Biochemist: One arginine on a helix of this target meets both chains of the starting antibody. The target is a YCII-related domain-containing protein from Boseongicola, possibly just one domain of it.

Target sequence: MTRMISIARIDPSKKREDWIAEHDAKFGQYATIAGAFAHPEDKNQIAVVMNVTDLDGLRAASRSADGDTFMRERGFIEQLDYFLEA

Starting Fv: VH: QVQLQQPGAELVKPGASVKLSCKASGYTFTDYRMHWVKQRPGRGLEWIGRIRTYDGNTKYNEKFKSKATLTVDKPSSTAYMQLSSLTSEDSAVYYCARNLGPFMSGVGYWGQGTTLTVSS VL: QAVVTQESALTTSPGETVTLTCRSSTGVSLRLVDVNWVQEKPDHLFTGLIGGTSNRVPGVPARFSGSLIGDKAALTITGAQTEDEAIYFCALSSFRRTVFGGGTKLTVL

Structure prediction before any mutation:
């Protein structure tokens, strides 16, 4: 298990109140969300901390057509960067 | 359907500059990144750089940092690559290519390429 | 700069399964990059096949699949067809850079 920080561009109007629980229901076999951080000036940026147990599985699932649709419908538009625990 | 439209050919003189275009259609232009790739016979493919269309952020291959400048025009959904101080080494086919999905970093959809000939 | 290595040439027959491979000379973990597979046919016709290591570009036949096998990325063609004769490039990508392999010439006899 390793931690990952994902920086994403979001559409705040599509963000759901229970988005962490929905993410973990969808992708939780690969990674769970440990925290989220707002950008202090840009409402269209978020940083998400994840506990990753299967990075290969997470990458495959999130990049699938189904995974892309799931994320996009919930306001996650584009991954800007990511960092892995050193 | 995703389309990336490039002019078929450009003929320019040594020492000049050229601005190659890549007009995108069939998707939301600002949701994706645009890459530029150089192909010469026997030299394979060389990645020049990419630009994030929504904020203009660029990354370049070090080899091309002083040669190429990537820009976008959001209203026309067009990406541009300017090549400066042209020499015969710049004669090549140049492609624009878009990433496949927003969480993907590489190339997925390709333009048909512009053949650049630098000749006196 | 990292060198991305592919077989220079492979030969297969119609109906056979063939696997093309791709790896980095620097030992960069392929789990940390996106692997792309691109087909070049005559007249510089490039068609993206696979992005994000395993995701088929829409419209690409299901016989093409991408995966990781050990320290290599793989493009597998299950049931090769004569029209699959082409040059296949892999590329290793991050959000900061992309590096292409030298390409594999696939012959289908």

Where does that arginine fit in?

Structural biologist: It is Arg63, on a helical stretch with Arg59, Asp68 and Arg72, beside a strand carrying Ile77 and Glu78. All structures and outcomes here are computed, and none is measured. HC and LC mark the antibody's heavy and light chains, each numbered sequentially, and residues without a chain label are the target's.

Biochemist: What does HC Y32E do in CDR-H1?

Structural biologist: Predicted affinity is lower. The tyrosine's hydrogen bond to Arg72 becomes a salt bridge, and LC Arg31 loses a backbone hydrogen bond to Arg59. An exposed charge pair apparently cannot replace the ring.

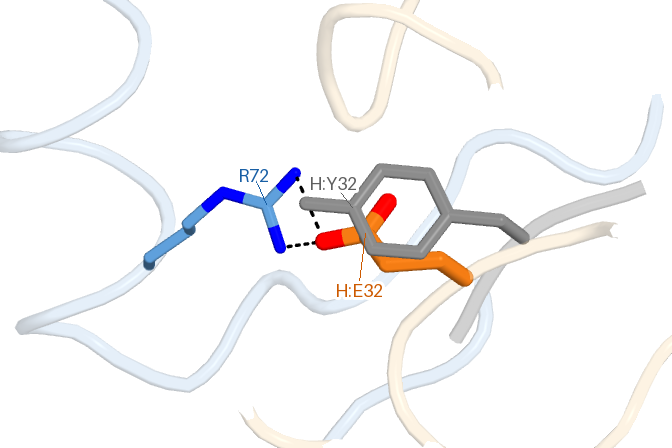
HC Y32E beside Arg72, with the old side chain gray, the new one orange and target residues blue. Throughout, dashed lines are the polar contacts of just the one model drawn; the text counts only contacts that most of the models share.

Biochemist: And HC R33Y + HC M104Y, in CDR-H1 and CDR-H3?

Structural biologist: Predicted binding is essentially unchanged, so the starting design stays. HC Tyr33 keeps the hydrogen bond to the Gln79 backbone but gives up the salt bridge with Glu78, while HC Tyr104 rests on Arg63 as methionine did. New contacts from HC Phe103 to Ile77 and Glu78 may offset the losses.

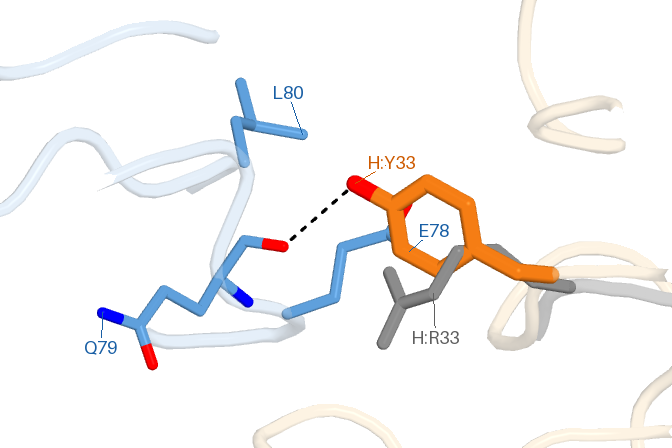
HC R33Y with Glu78, Gln79 and Leu80.

Biochemist: What about HC F103I + HC M104A, both in CDR-H3?

Structural biologist: That ranks better and becomes the current lead. Phenylalanine touched Met71 and Gln79 and made a backbone hydrogen bond to Arg63. Isoleucine drops that bond but nestles among Ser62, Arg63, Met71, Phe76 and Gln79, while alanine only grazes Arg63. A branched side chain may fit this partly hydrophobic patch better, though the two mutations cannot be separated.

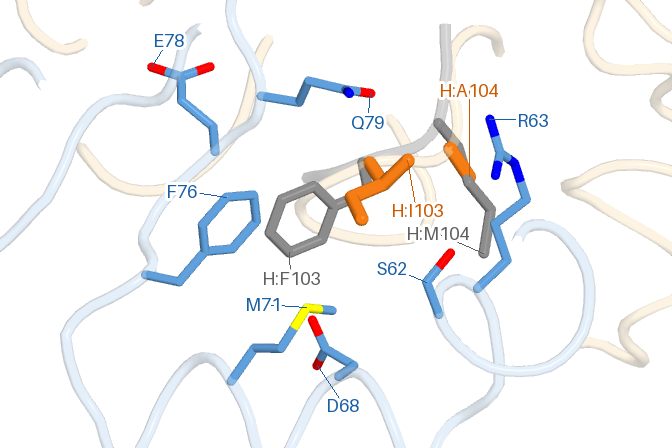
HC F103I + HC M104A among target residues including Arg63, Met71 and Phe76.

Biochemist: How does HC Y32Q fare on that lead?

Structural biologist: Predicted binding is reduced. Tyrosine both hydrogen-bonds to Arg72 and lies against it, whereas glutamine hardly makes contact. An aromatic face probably suits the arginine better than a flexible polar chain does.

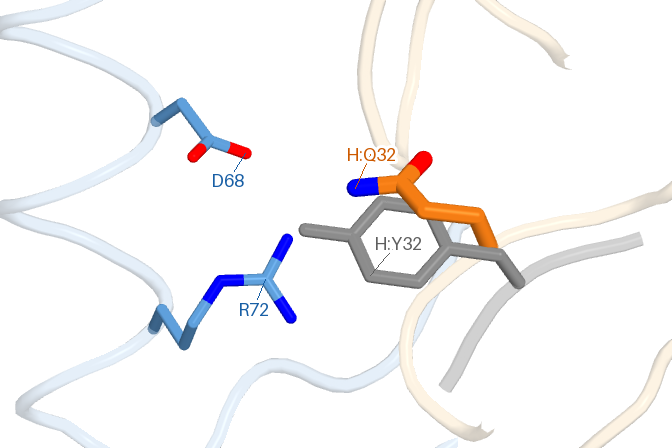
HC Y32Q near Asp68 and Arg72.

Biochemist: Take LC R31K + LC N55I, in CDR-L1 and CDR-L2.

Structural biologist: The pair ranks about level and is not kept. Lysine preserves the arginine's salt bridge with Asp56 and its backbone bond to Arg59. Isoleucine touches Arg63 as asparagine did and adds Ser64, so the interface changes little.

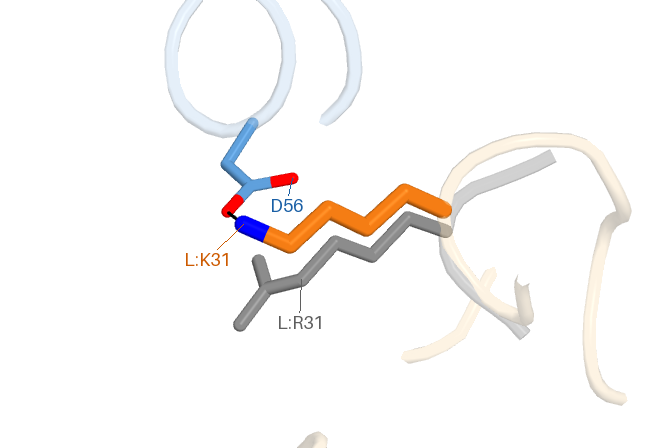
LC R31K next to Asp56.

Biochemist: What comes of HC G101R + LC F95I, in CDR-H3 and CDR-L3?

Structural biologist: Predicted affinity is higher, and both mutations enter the current lead. Glycine merely brushed Asp68; arginine stretches along Ser64, Ala65 and Asp68 and hydrogen-bonds to the Arg63 backbone. LC Ile95 retains the phenylalanine's contacts with Gln79, Asp81 and Tyr82 but loses Leu80. The arginine's reach is a plausible cause, although this round does not isolate it.

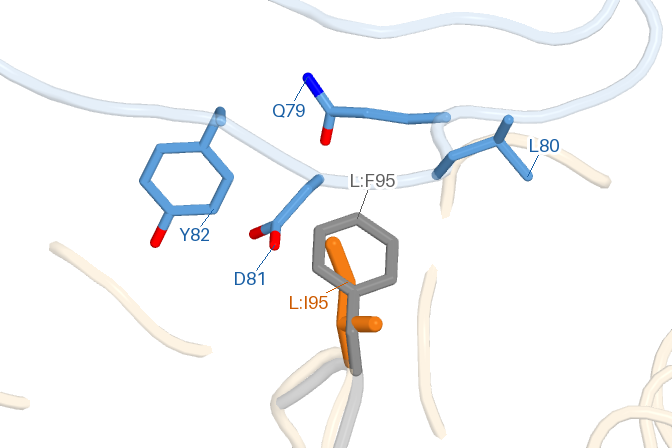
LC F95I beside Gln79, Leu80, Asp81 and Tyr82.

Biochemist: And the neighboring position, with HC P102F?

Structural biologist: It ranks worse. Proline leaned on Arg72, and phenylalanine adds Asp68, Phe76 and Ile77. Those extra contacts do not explain the drop, though the large ring might strain the loop.

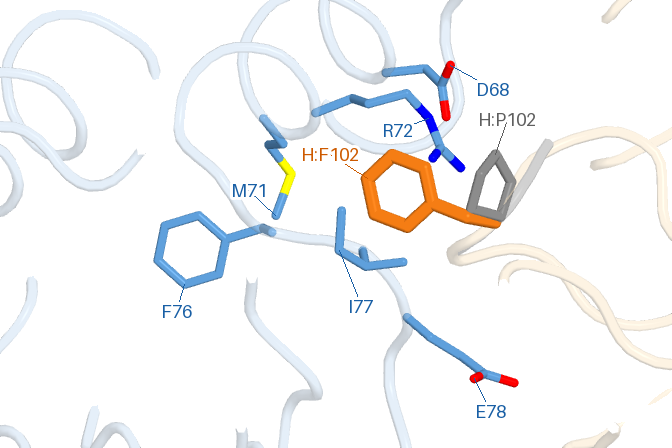
HC P102F with Asp68, Arg72, Phe76, Ile77 and nearby residues.

Biochemist: What about HC P102V?

Structural biologist: Predicted binding is improved, making this the current lead. Valine keeps Arg72, adds Phe76 and forms a backbone hydrogen bond to Asp68. HC Tyr32 also gains a hydrogen bond to Asp68 and settles against Arg72. Replacing proline frees a backbone NH, but phenylalanine has one too, so valine's compact shape probably matters as well.

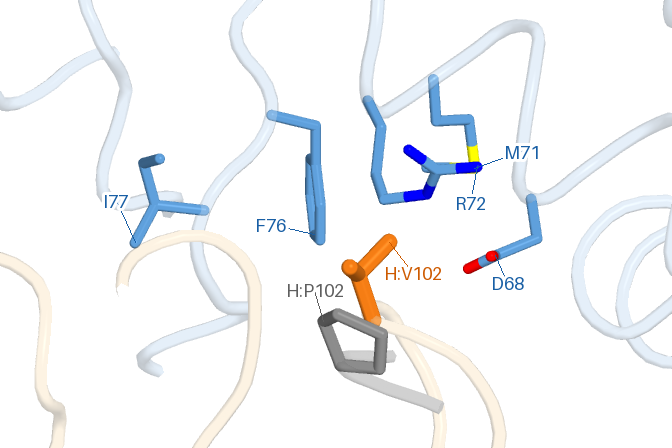
HC P102V with Asp68, Arg72, Phe76 and nearby residues.

Biochemist: Does LC R31N make a difference?

Structural biologist: Predicted affinity holds about steady, and the lead stands. The salt bridge with Asp56 becomes a hydrogen bond, and the backbone bond to Arg59 survives. A neutral polar partner seems enough for Asp56.

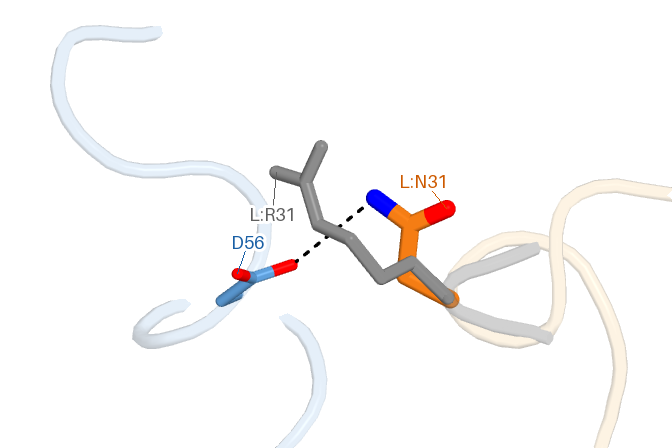
LC R31N next to Asp56.

Biochemist: How about HC R101G + LC V57S, the latter in CDR-L2?

Structural biologist: Predicted binding is reduced. Glycine gives up the arginine's hydrogen bond to the Arg63 backbone and its spread along the helix, and HC Tyr32 loses its bond to Asp68. Neither valine nor serine at LC 57 has lasting contact with the target, so losing the arginine is the likelier cause, though an indirect effect of the serine remains possible.

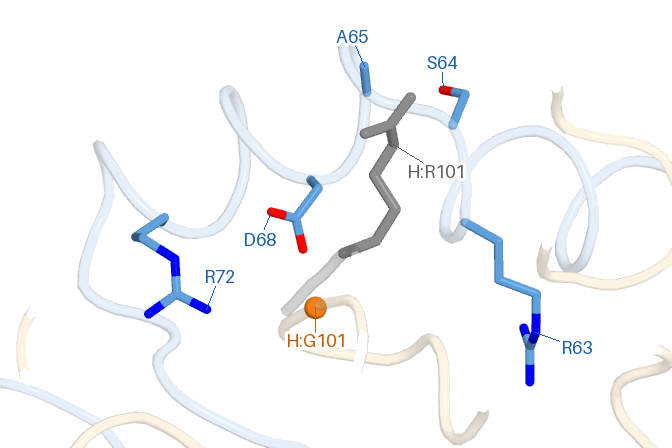
HC R101G with Arg63, Ser64, Ala65, Asp68 and Arg72.

Biochemist: And HC Y32V + LC D34N, in CDR-H1 and CDR-L1?

Structural biologist: That ranks far worse. Valine loses the tyrosine's hold on both Asp68 and Arg72. Asparagine replaces the aspartate's salt bridges to Arg59 and Arg63 with a hydrogen bond to Arg63 alone. Both an aromatic contact and a complementary charge disappear, and I cannot divide the cost between them.

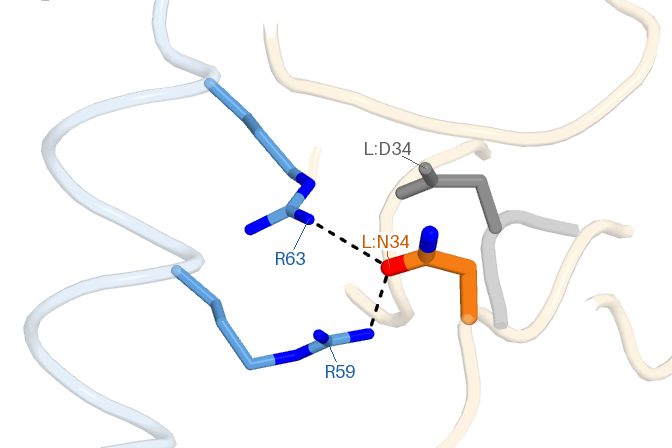
LC D34N beside Arg59 and Arg63.

Biochemist: What happens with HC V102P + LC R31N?

Structural biologist: Predicted affinity is lower. Proline touches Glu78 but loses valine's backbone bond to Asp68 and its contacts with Arg72 and Phe76. LC Asn31 again trades the Asp56 salt bridge for a hydrogen bond. That mutation alone made little difference, which points to the proline.

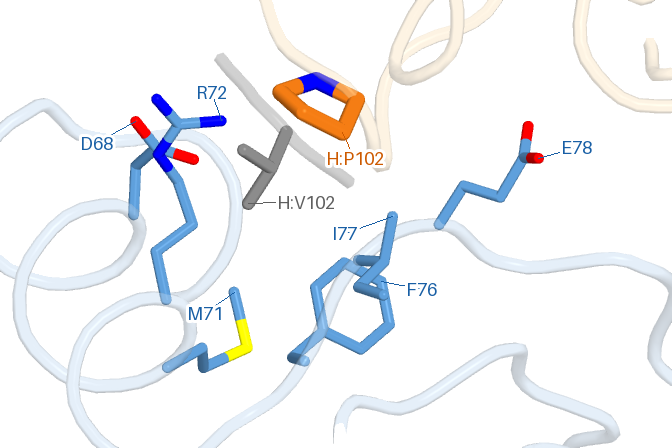
HC V102P with Asp68, Arg72, Phe76, Glu78 and nearby residues.

Biochemist: Consider HC Y32W + LC L32N, in CDR-H1 and CDR-L1.

Structural biologist: Predicted binding is about unchanged, so neither is carried forward. Tryptophan loses the hydrogen bonds to Asp68 and Arg72 yet still lies against Arg72, suggesting that the ring counts for more than the hydroxyl. LC Asn32 bonds to Tyr82 through its backbone, just as leucine did.

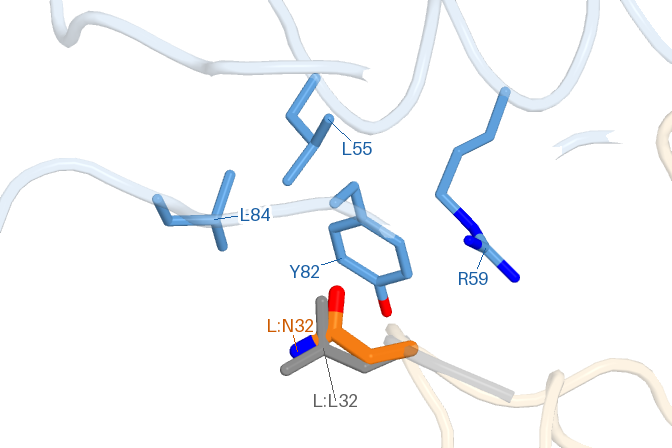
LC L32N near Leu55, Arg59, Tyr82 and Leu84.

Biochemist: What does HC Y54F do in CDR-H2?

Structural biologist: It ranks about the same, and tyrosine stays. The ring remains against Asp11 and Ile77, while the hydrogen bond to Asn44 goes with the hydroxyl. That bond appears to contribute little.

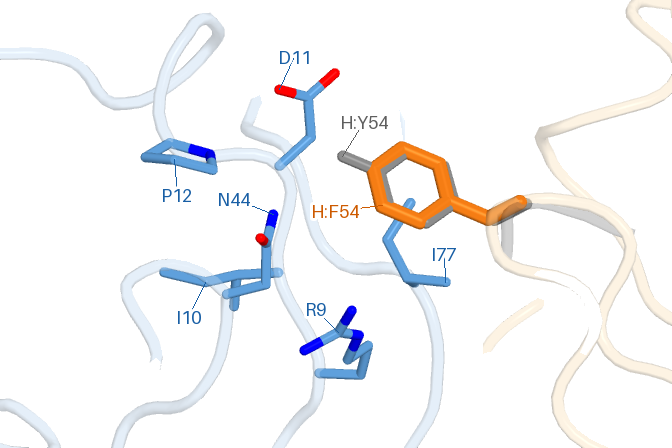
HC Y54F with Asp11, Asn44, Ile77 and nearby residues.

Biochemist: And LC L32W?

Structural biologist: Predicted affinity shows no clear change, and the mutation is not kept. Tryptophan reaches Leu55, Tyr82 and Leu84 but loses the backbone hydrogen bond to Tyr82. The added hydrophobic contact may simply balance that loss.

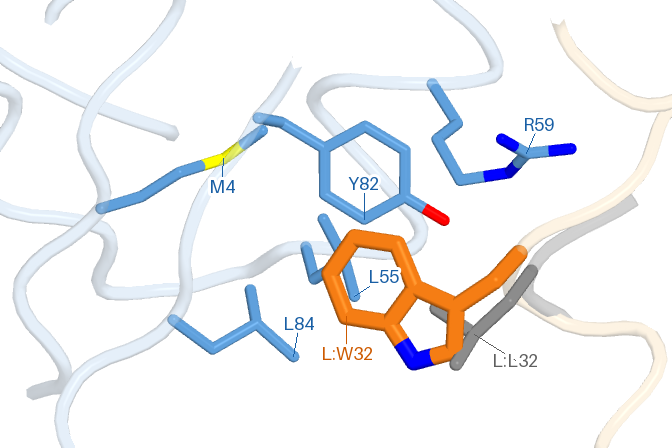
LC L32W with Leu55, Tyr82, Leu84 and nearby residues.

Biochemist: Which design comes out best overall?

Structural biologist: The one carrying HC G101R + HC P102V + HC F103I + HC M104A + LC F95I. It ranks far better than the start, and its interface is predicted with confidence.

Final Fv: VH: QVQLQQPGAELVKPGASVKLSCKASGYTFTDYRMHWVKQRPGRGLEWIGRIRTYDGNTKYNEKFKSKATLTVDKPSSTAYMQLSSLTSEDSAVYYCARNLRVIASGVGYWGQGTTLTVSS VL: QAVVTQESALTTSPGETVTLTCRSSTGVSLRLVDVNWVQEKPDHLFTGLIGGTSNRVPGVPARFSGSLIGDKAALTITGAQTEDEAIYFCALSSIRRTVFGGGTKLTVL

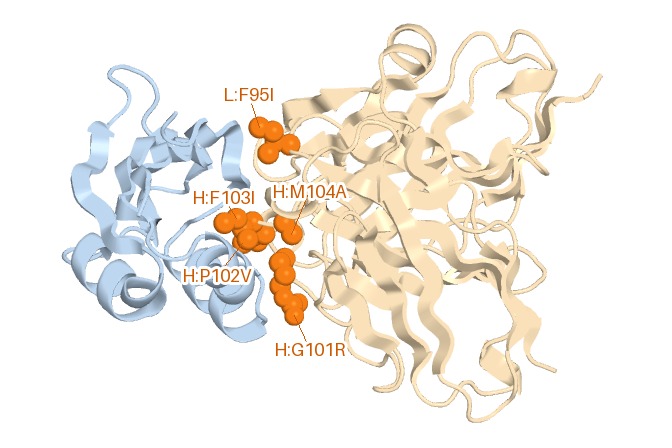
The whole final complex, with the target pale blue, the binder pale orange and side chains that differ from the start as orange spheres.

Biochemist: So what does this target want from a binder?

Structural biologist: The predictions favor a CDR-H3 fitted closely to the helical stretch. That means a long arginine at HC 101 reaching from Arg63 to Asp68, a compact valine at HC 102 against Arg72 and Phe76, and isoleucine at HC 103 by Met71 and Phe76. The isoleucine's benefit is seen only together with alanine at HC 104.

Around that loop, they favor an aromatic ring at HC 32 against Arg72 and keeping the aspartate at LC 34 between Arg59 and Arg63. The best model also pairs HC Arg33, HC Arg50 and HC Arg52 with Glu78, HC Asp31 with Arg72 and HC Asp55 with Arg9, although no round tests those pairs singly. LC 31 accepts the polar alternatives tried, LC 32 tolerates varied side chains, and HC 54 can do without its hydroxyl.

The choices to avoid are glutamate, glutamine and probably valine at HC 32, proline or phenylalanine at HC 102, and probably glycine at HC 101 or loss of the charge at LC 34.